Scientist: What is the target?

Colleague: A phage tail assembly protein from Acidovorax sp. HDW3, possibly just one domain. The site spans strands, helices and loops.

Scientist: The target sequence is: MTEAPARARASVQLQEPIVRGAQRIETLAILRPRTADLRGLALTELLQMKADTVAAVLPRITEPSILRHEVDAMDPADLLACAVEVTGFLVPKAVTASQAE

The starting antibody Fv is: VH: EVQLQESGPSLVKPSQTLSLTCSVTGDSLISLFWSWIRKFPGNKLEYMGYILPGGITFYHPSLKSRISITRDTSKNQHYLQLSSVTTEDTATYYCANFRNGYWGEGTLVTVSA VL: DIVLTQSPATLSVTPGDSVSLSCRASQSVHSNLHWYQQKSHESPRLLIKYTSQLMSGIPSRFSGSGSGTDFTLSINSVETEDFGMYFCQQHTFNGITFGGGTKLEIK

The two are predicted to dock like this:
């Protein structure tokens, strides 16, 4: 399967799988947001892990792409796990002194 | 450049409370995600706990009755308190942002009478 | 608690050798397995996150693979600066744990 190119991702194991007919989503990939994915959202609200703001962004950046009503029904602990990963992408990467080989 | 610096006493007596400060300079976003990790003699690492934006904390179950992680966002500081210490709490203590690979230099705390 | 078991405990090699370090989880962590390096008198350094995602600034001779319960950190052609401790770490809703470490030392 060909993934979207070069996009960093996180993985969240759901305590309560999302059931979509015969499909069960047990693990959710969360992609590093691009600026366009954040359109209309306050960055401060994302950094504060406001539930409504996290719920608005997840459909835009998940694989499989989840629907807003599925996020609204998500176990709160799973939503928090997703929020941790989303906000972690907003933190600058560490740079080490020994980058050269 | 982001810098993380642990500070506090290097010697603590048994039954006292170990108190450490982590100061973050540079990017204030780093101060939103903070954890404490310790390394025992013999190179065993233990994740002690973390604090998230909004003040939500998660602690290692074995430490839950003795640990408190707090922060002061106006000073970009995070604090570790570990009560009722014993010699088994002797370790090098690190503050870190576990998600993004930022670690302080570590501070050795010895618990000895 | 998810226990991470690293093997071998010590691996003695000559620079230029290629090595593999093992980390086994007591239950599935899917891809939520990360690798750290810690050299003497230094802080740990994150090498790889989510099994195989190499961190910026880490040499390409490092790679990670595996899934579920069995994970491998590979170093192709070890260099002198690679000697030190290597830890695996998992972060799932079950908590955060570290492996016991593998010491990579000069033969």
């Amino acid at each position: 399967m060909t993934e979207a190119p070069a996009r960093a991702r996180a993985s969240v194991q759901l305590q309560e799988p999302i059931v979509r007919g015969a499909q069960r989503i047990e693990t959710l990939a969360i992609l590093r947001p691009r600026t366009a994915d954040l359109r209309g959202l306050a960055l401060t609200e994302l950094l504060q892990m406001k539930a409504d703001t996290v719920a608005a962004v997840l459909p835009r950046i998940t694989e499989p792409s989840i629907l807003r009503h599925e996020v609204d029904a998500m176990d709160p602990a799973d939503l928090l796990a997703c929020a941790v990963e989303v906000t972690g992408f907003l933190v600058p990467k560490a740079v080490t002194a020994s980058q050269a080989e | 450049e982001v810098q993380l610096q642990e500070s506090g006493p290097s010697l603590v007596k048994p039954s006292q409370t170990l108190s450490l400060t982590c100061s973050v300079t540079g990017d204030s976003l780093i101060s939103l995600f903070w954890s404490w990790i310790r390394k025992f003699p013999g190179n065993k690492l233990e994740y002690m706990g973390y604090i998230l934006p909004g003040g939500i904390t998660f602690y290692h179950p074995s430490l839950k009755s003795r640990i408190s992680i707090t922060r002061d966002t106006s000073k970009n500081q995070h604090y570790l308190q570990l009560s009722s210490v014993t010699t088994e709490d002797t370790a090098t203590y690190y503050c870190a942002n576990f998600r993004n690979g930022y670690w302080g230099e570590g501070t050795l705390v010895t618990v000895s009478a | 608690d998810i226990v991470l078991t690293q093997s071998p405990a010590t691996l003695s090699v000559t620079p230029g050798d290629s090595v593999s370090l093992s980390c086994r989880a007591s239950q599935s962590v899917h891809s939520n397995l990360h690798w750290y390096q810690q050299k003497s008198h230094e802080s740990p350094r994150l090498l790889i996150k989510y099994t195989s995602q190499l961190m910026s600034g880490i040499p390409s001779r490092f790679s990670g693979s595996g899934s579920g319960t069995d994970f491998t950190l590979s170093i192709n052609s070890v260099e002198t600066e690679d000697f030190g401790m290597y830890f695996c770490q998992q972060h799932t809703f079950n908590g955060i744990t570290f492996g016991g470490g593998t010491k990579l030392e000069i033969k």

Colleague: Numbering is sequential along each chain. Binder residues are marked heavy or light, and their partners belong to the target. All structures and outcomes here come from prediction, with nothing measured in an assay.

Scientist: Take heavy G54I with light F93M. Heavy Gly54 in CDR-H2 has no steady partner, while light Phe93 in CDR-L3 rests against target Gln13 and Gln15.

Colleague: The pair is computed to be unfavorable. No reliable pose emerges, though losing the ring's broad surface may matter.

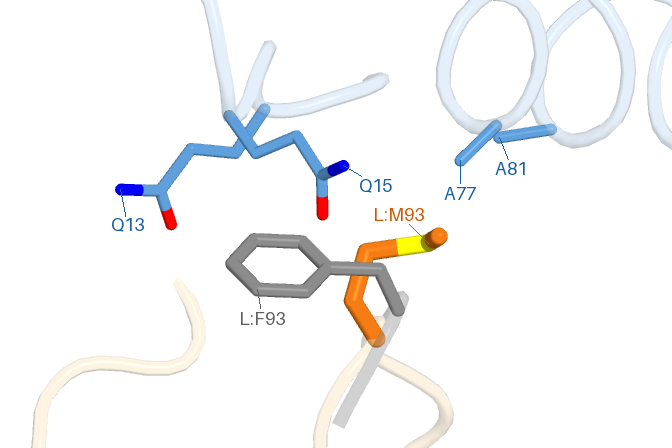
Light F93M near target Gln13 and Gln15, with the old side chain gray, the new one orange and the target blue. Dashes in these pictures mark polar contacts in a single prediction; the text goes by what most predictions agree on, which may be fewer bonds.

Scientist: What about heavy P53N and R99F? Heavy Pro53 contacts target Leu47, Gln48 and Met49. Heavy Arg99 in CDR-H3 touches Gly88 and forms a salt bridge with Glu85.

Colleague: The modelled interface deteriorates, and placement becomes uncertain. Phenylalanine cannot hydrogen-bond to Glu85, which is one possible cause.

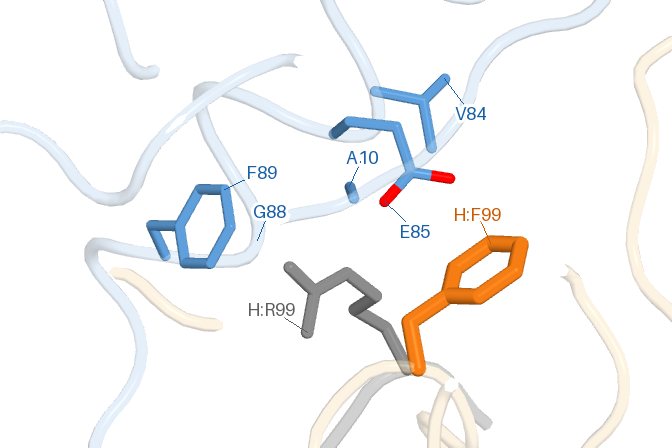
Heavy R99F overlaid on the earlier pose, near target Val84, Glu85 and Gly88.

Scientist: Suppose heavy G54I comes with light S56M in CDR-L2 and N94R in CDR-L3. None of the original residues has a steady contact.

Colleague: This is expected to be a stronger binder and becomes the current lead. The pose shifts, and heavy Ile54 meets target Gln48 and Met49. Light Met56 grazes Lys93 and Gln99, and light Arg94 grazes Gln13. Added nonpolar packing may help, but the three replacements share the credit.

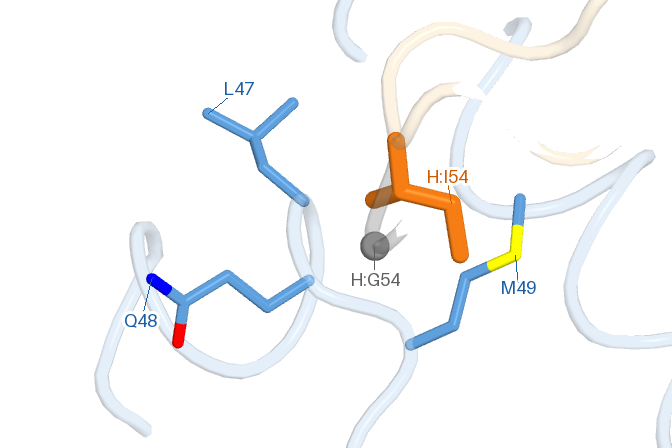
Heavy G54I beside target Leu47, Gln48 and Met49.

Scientist: From that lead, how do heavy F33Y and light Y50M fare? Heavy Phe33 in CDR-H1 touches target Thr87 and Gly88. Light Tyr50 in CDR-L2 covers Arg9, Ala10 and Ser11 and hydrogen-bonds to Glu85.

Colleague: They are computed to be strongly unfavorable, with no dependable pose. Methionine lacks tyrosine's ring and hydroxyl, though either replacement could contribute.

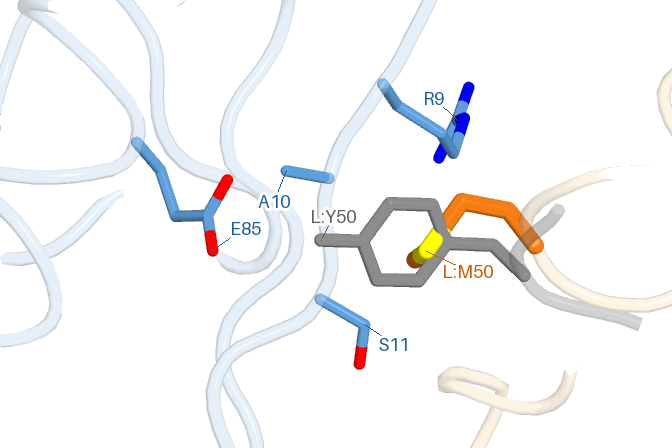
Light Y50M overlaid on the earlier pose, near target Arg9, Ala10, Ser11 and Glu85.

Scientist: And heavy L32F with light N32R? Heavy Leu32 in CDR-H1 brushes target Val91, and light Asn32 in CDR-L1 hydrogen-bonds to Ser11.

Colleague: The modelled interface deteriorates sharply, leaving the arrangement unresolved. Both side chains grow, so crowding is plausible.

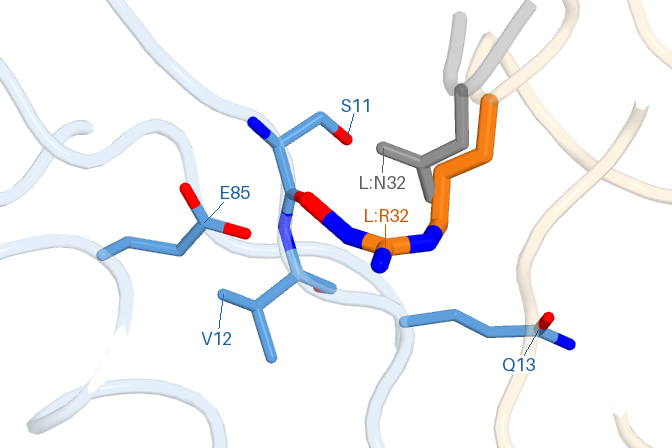
Light N32R near target Ser11, Val12 and Gln13.

Scientist: Consider light Y50F and R94T. Light Tyr50 bonds to target Glu85, while light Arg94 only skims Gln13.

Colleague: A weaker binder is expected, without a trustworthy pose. Phenylalanine keeps the ring but drops the hydroxyl, suggesting that the bond matters, although R94T clouds the comparison.

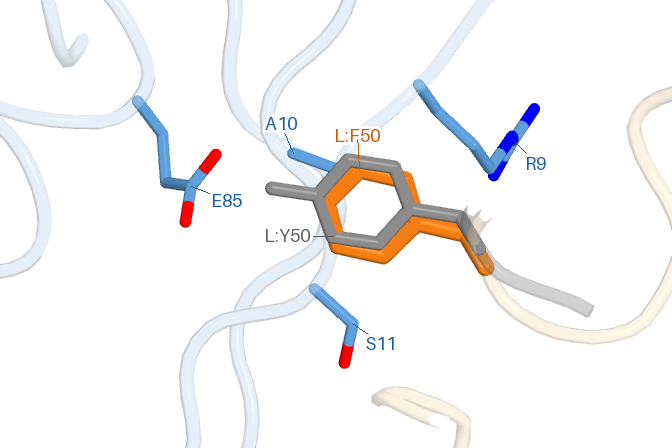
Light Y50F near target Ala10, Ser11 and Glu85.

Scientist: What of heavy F58Y and light S31Y? Heavy Phe58 in CDR-H2 lies against target Leu80, and light Ser31 in CDR-L1 hydrogen-bonds to Ser11.

Colleague: The modelled interface improves, making this the current lead. Neither tyrosine holds a steady contact, so the benefit may be indirect. The pose shifts, light Asn32 gains a bond to Ser11's backbone, and heavy Ile30 and Asn100 regain contact with Val91.

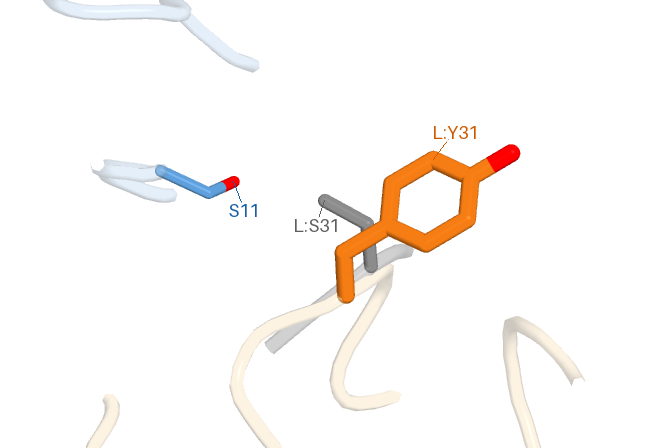
Light S31Y beside target Ser11.

Scientist: How about heavy P53V with light Y50M and F93H? Heavy Pro53 now just brushes target Leu47 and Met49. Light Tyr50 holds Glu85, and light Phe93 spans Gln13, Leu14 and Gln15.

Colleague: This design is expected to be a much weaker binder and has no convincing placement. Two packing residues change together, so the cause is ambiguous.

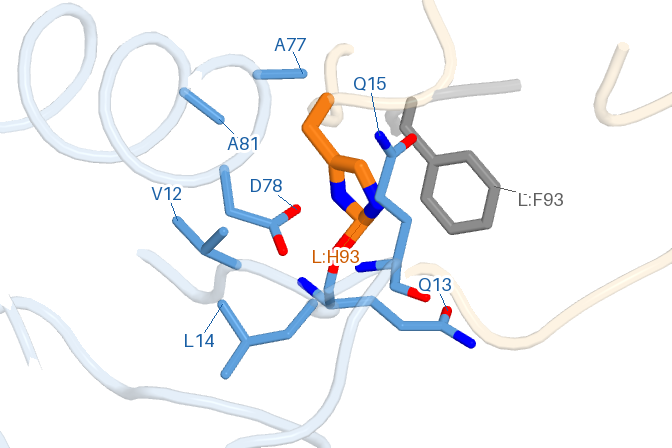
Light F93H near target Gln13, Leu14 and Gln15.

Scientist: Take light H30T and Q53I. Light His30 in CDR-L1 touches target Thr27, and light Gln53 in CDR-L2 hydrogen-bonds to Arg9's backbone.

Colleague: The combination is computed to be unfavorable. Light Thr30 contacts Gln13 instead, and light Ile53 hardly reaches Arg9. Isoleucine's side chain cannot make that hydrogen bond, which may loosen the grip on the strand.

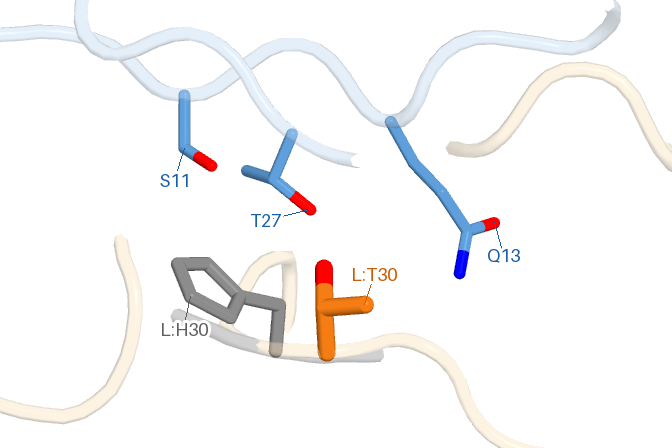
Light H30T near target Ser11, Gln13 and Thr27.

Scientist: What happens with heavy Y102F and light T92I? Heavy Tyr102 in CDR-H3 hydrogen-bonds to the backbone of target Pro92 and Ala94. Light Thr92 in CDR-L3 grazes Gln13.

Colleague: The modelled interface deteriorates. Heavy Phe102 lies along Pro92, Lys93 and Ala94 without those bonds, while light Ile92 still grazes Gln13. Light Asn32 also loses a bond to Ser11, so packing perhaps fails to offset the polar losses.

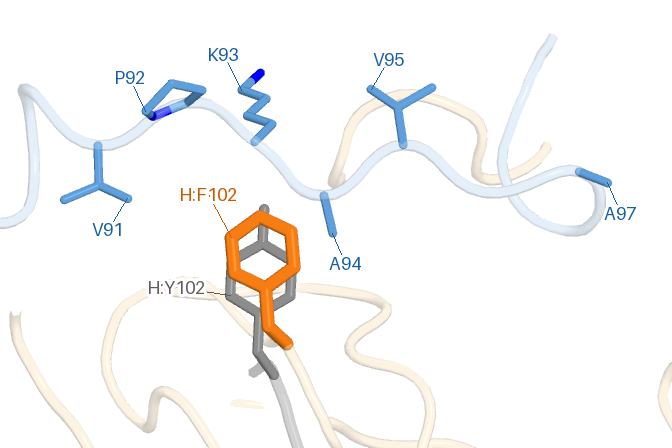
Heavy Y102F beside target Pro92, Lys93 and Ala94.

Scientist: And heavy P53K with light N32Q? Heavy Pro53 skims target Leu47 and Met49, while light Asn32 bonds to Ser11's side chain and backbone.

Colleague: These are computed to be highly unfavorable, and no credible pose forms. Glutamine may be too long for those bonds, or lysine may suit its greasy neighbors poorly.

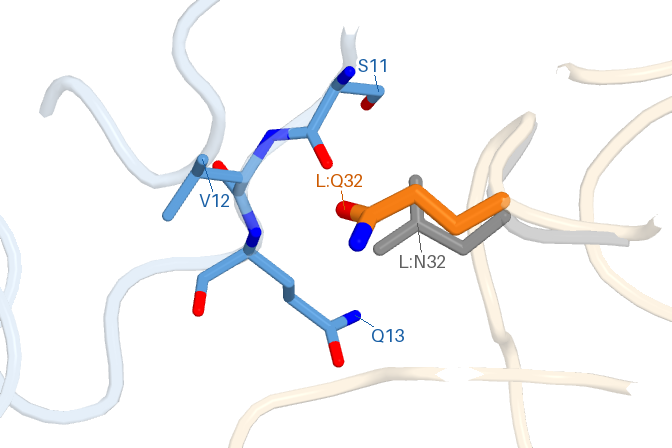
Light N32Q overlaid on the earlier pose, near target Ser11, Val12 and Gln13.

Scientist: Consider heavy I30Q and light Y50H. Heavy Ile30 in CDR-H1 contacts target Val91, and light Tyr50 links the Arg9 strand to Glu85.

Colleague: A far weaker binder is expected, with its position undetermined. Histidine may fall short of Glu85, and glutamine is less suited to nonpolar Val91.

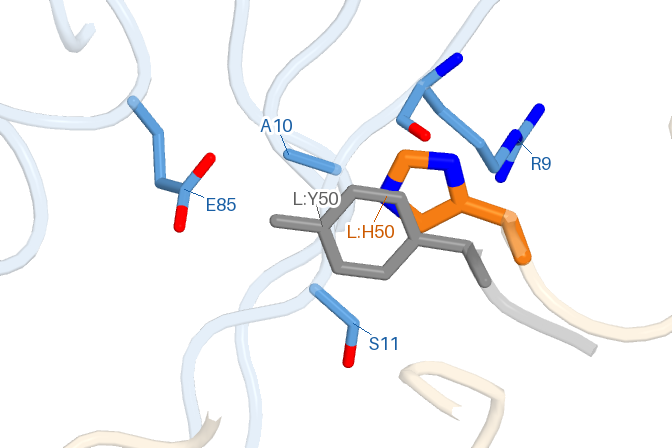
Light Y50H overlaid on the earlier pose, near target Ala10, Ser11 and Glu85.

Scientist: What does heavy P53N do alone? The proline has only glancing contact with target Leu47 and Met49.

Colleague: It is computed to be favorable and joins the current lead. Heavy Asn53 hydrogen-bonds to Leu47's backbone, which proline cannot do, and that probably helps. Its earlier setback may therefore reflect R99F, though the background has changed too.

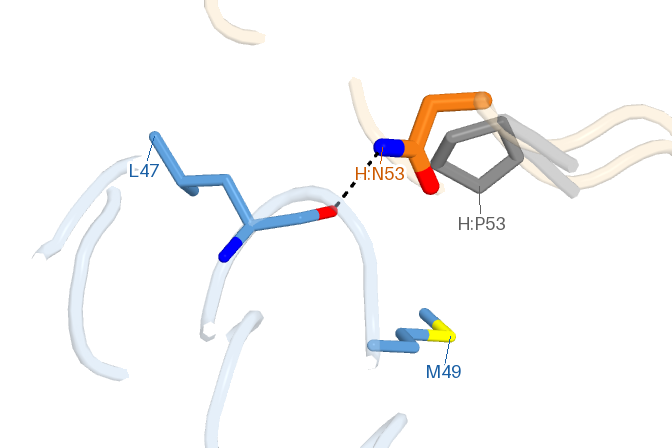
Heavy P53N beside target Leu47 and Met49.

Scientist: And heavy R99H? The arginine forms a salt bridge with target Glu85.

Colleague: The modelled interface improves, so this becomes the current lead. Heavy His99 hydrogen-bonds to Glu85, while heavy Phe33 gains Met49 and heavy Phe98 gains Val84. A shorter polar partner may let those rings settle closer.

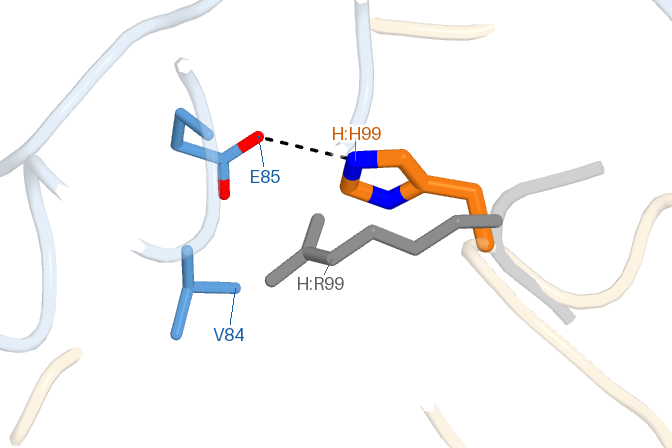
Heavy R99H beside target Val84 and Glu85.

Scientist: How does light Y50I fare? The tyrosine covers target Ala10 and Ser11 and bonds to Glu85.

Colleague: The modelled interface deteriorates severely. Light Ile50 retains only Ser11, and light Asn32 loses its backbone bond there. Nonpolar bulk alone apparently cannot bridge strand and helix.

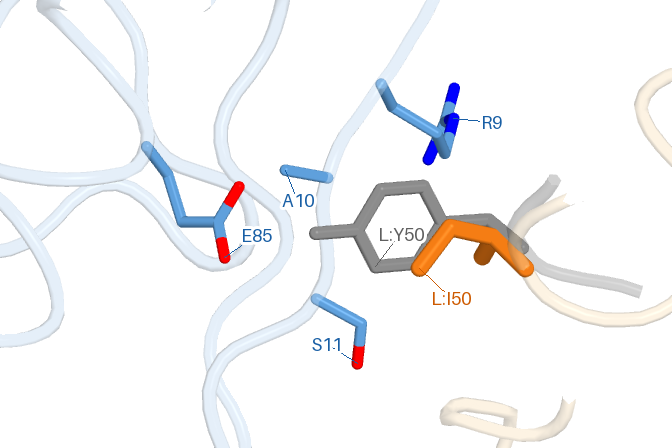
Light Y50I near target Ala10, Ser11 and Glu85.

Scientist: What about light Y50R, replacing that same tyrosine between target Ala10, Ser11 and Glu85?

Colleague: It is computed to be strongly unfavorable and yields no reliable pose. Arginine could pair with glutamate in principle, so the position seems to need tyrosine's particular shape and hydroxyl.

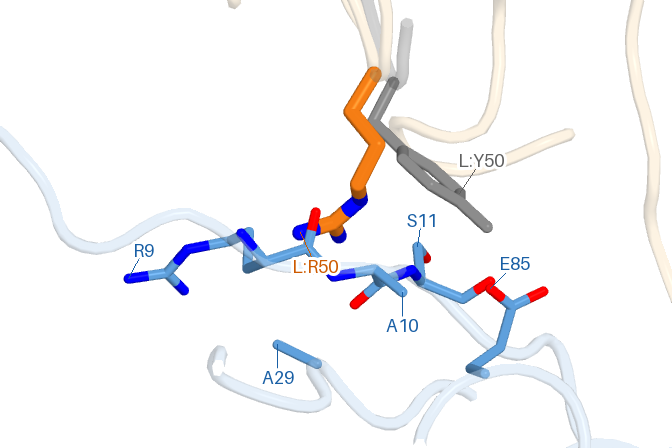
Light Y50R overlaid on the earlier pose, near target Arg9, Ala10, Ser11 and Glu85.

Scientist: Take heavy F98M and light V29N. Heavy Phe98 in CDR-H3 rests on target Val84, and light Val29 in CDR-L1 brushes Gln13.

Colleague: This is expected to be a weaker binder. Heavy Met98 has no steady partner, and light Asn29 still brushes Gln13. Light His30 and Asn32 each lose a bond to Ser11. These losses seem to outweigh new heavy-chain bonds to the backbone of Gly88 and Pro92.

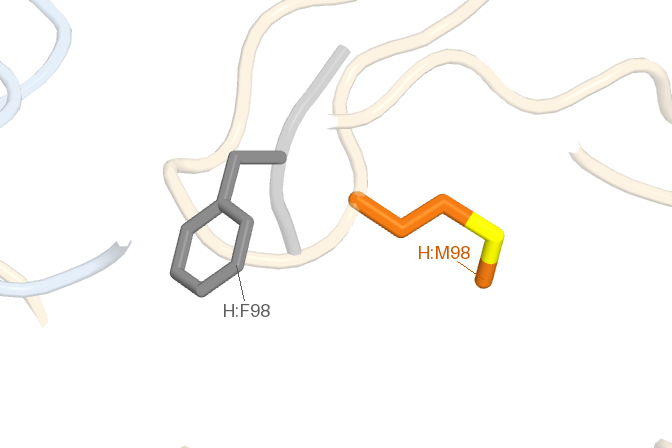
Heavy F98M, with the old binder overlaid on the new pose and no target residue close enough to show.

Scientist: Which design is best overall?

Colleague: The one carrying heavy P53N, G54I, F58Y and R99H with light S31Y, S56M and N94R. It is expected to be a much stronger binder than the start, with moderate confidence in its interface.

Its sequence is: VH: EVQLQESGPSLVKPSQTLSLTCSVTGDSLISLFWSWIRKFPGNKLEYMGYILNIGITYYHPSLKSRISITRDTSKNQHYLQLSSVTTEDTATYYCANFHNGYWGEGTLVTVSA VL: DIVLTQSPATLSVTPGDSVSLSCRASQSVHYNLHWYQQKSHESPRLLIKYTSQLMMGIPSRFSGSGSGTDFTLSINSVETEDFGMYFCQQHTFRGITFGGGTKLEIK

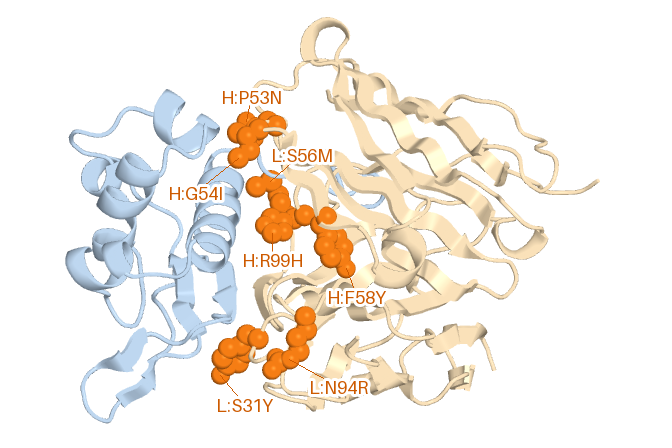
The final complex, with the target pale blue, the binder pale orange and changed side chains as orange spheres.

Scientist: What does this target want from a binder?

Colleague: The predictions favor hydrogen bonds along its Arg9 to Ser11 strand, from light His30, Asn32 and Gln53. They favor tyrosine at light 50, bridging that strand to Glu85, with heavy His99 as another polar partner for the glutamate.

Around target Met49 and Val84, they favor nonpolar packing from heavy Phe33, Leu52, Ile54 and Phe98, alongside heavy Asn53 bonding to Leu47's backbone. Light Phe93 supplies a ring against Gln13 through Gln15.

Above all, they argue against replacing light Tyr50. Lengthening light Asn32 or trading hydrogen bonds for nonpolar bulk also looks risky, though much of that evidence comes from combined replacements.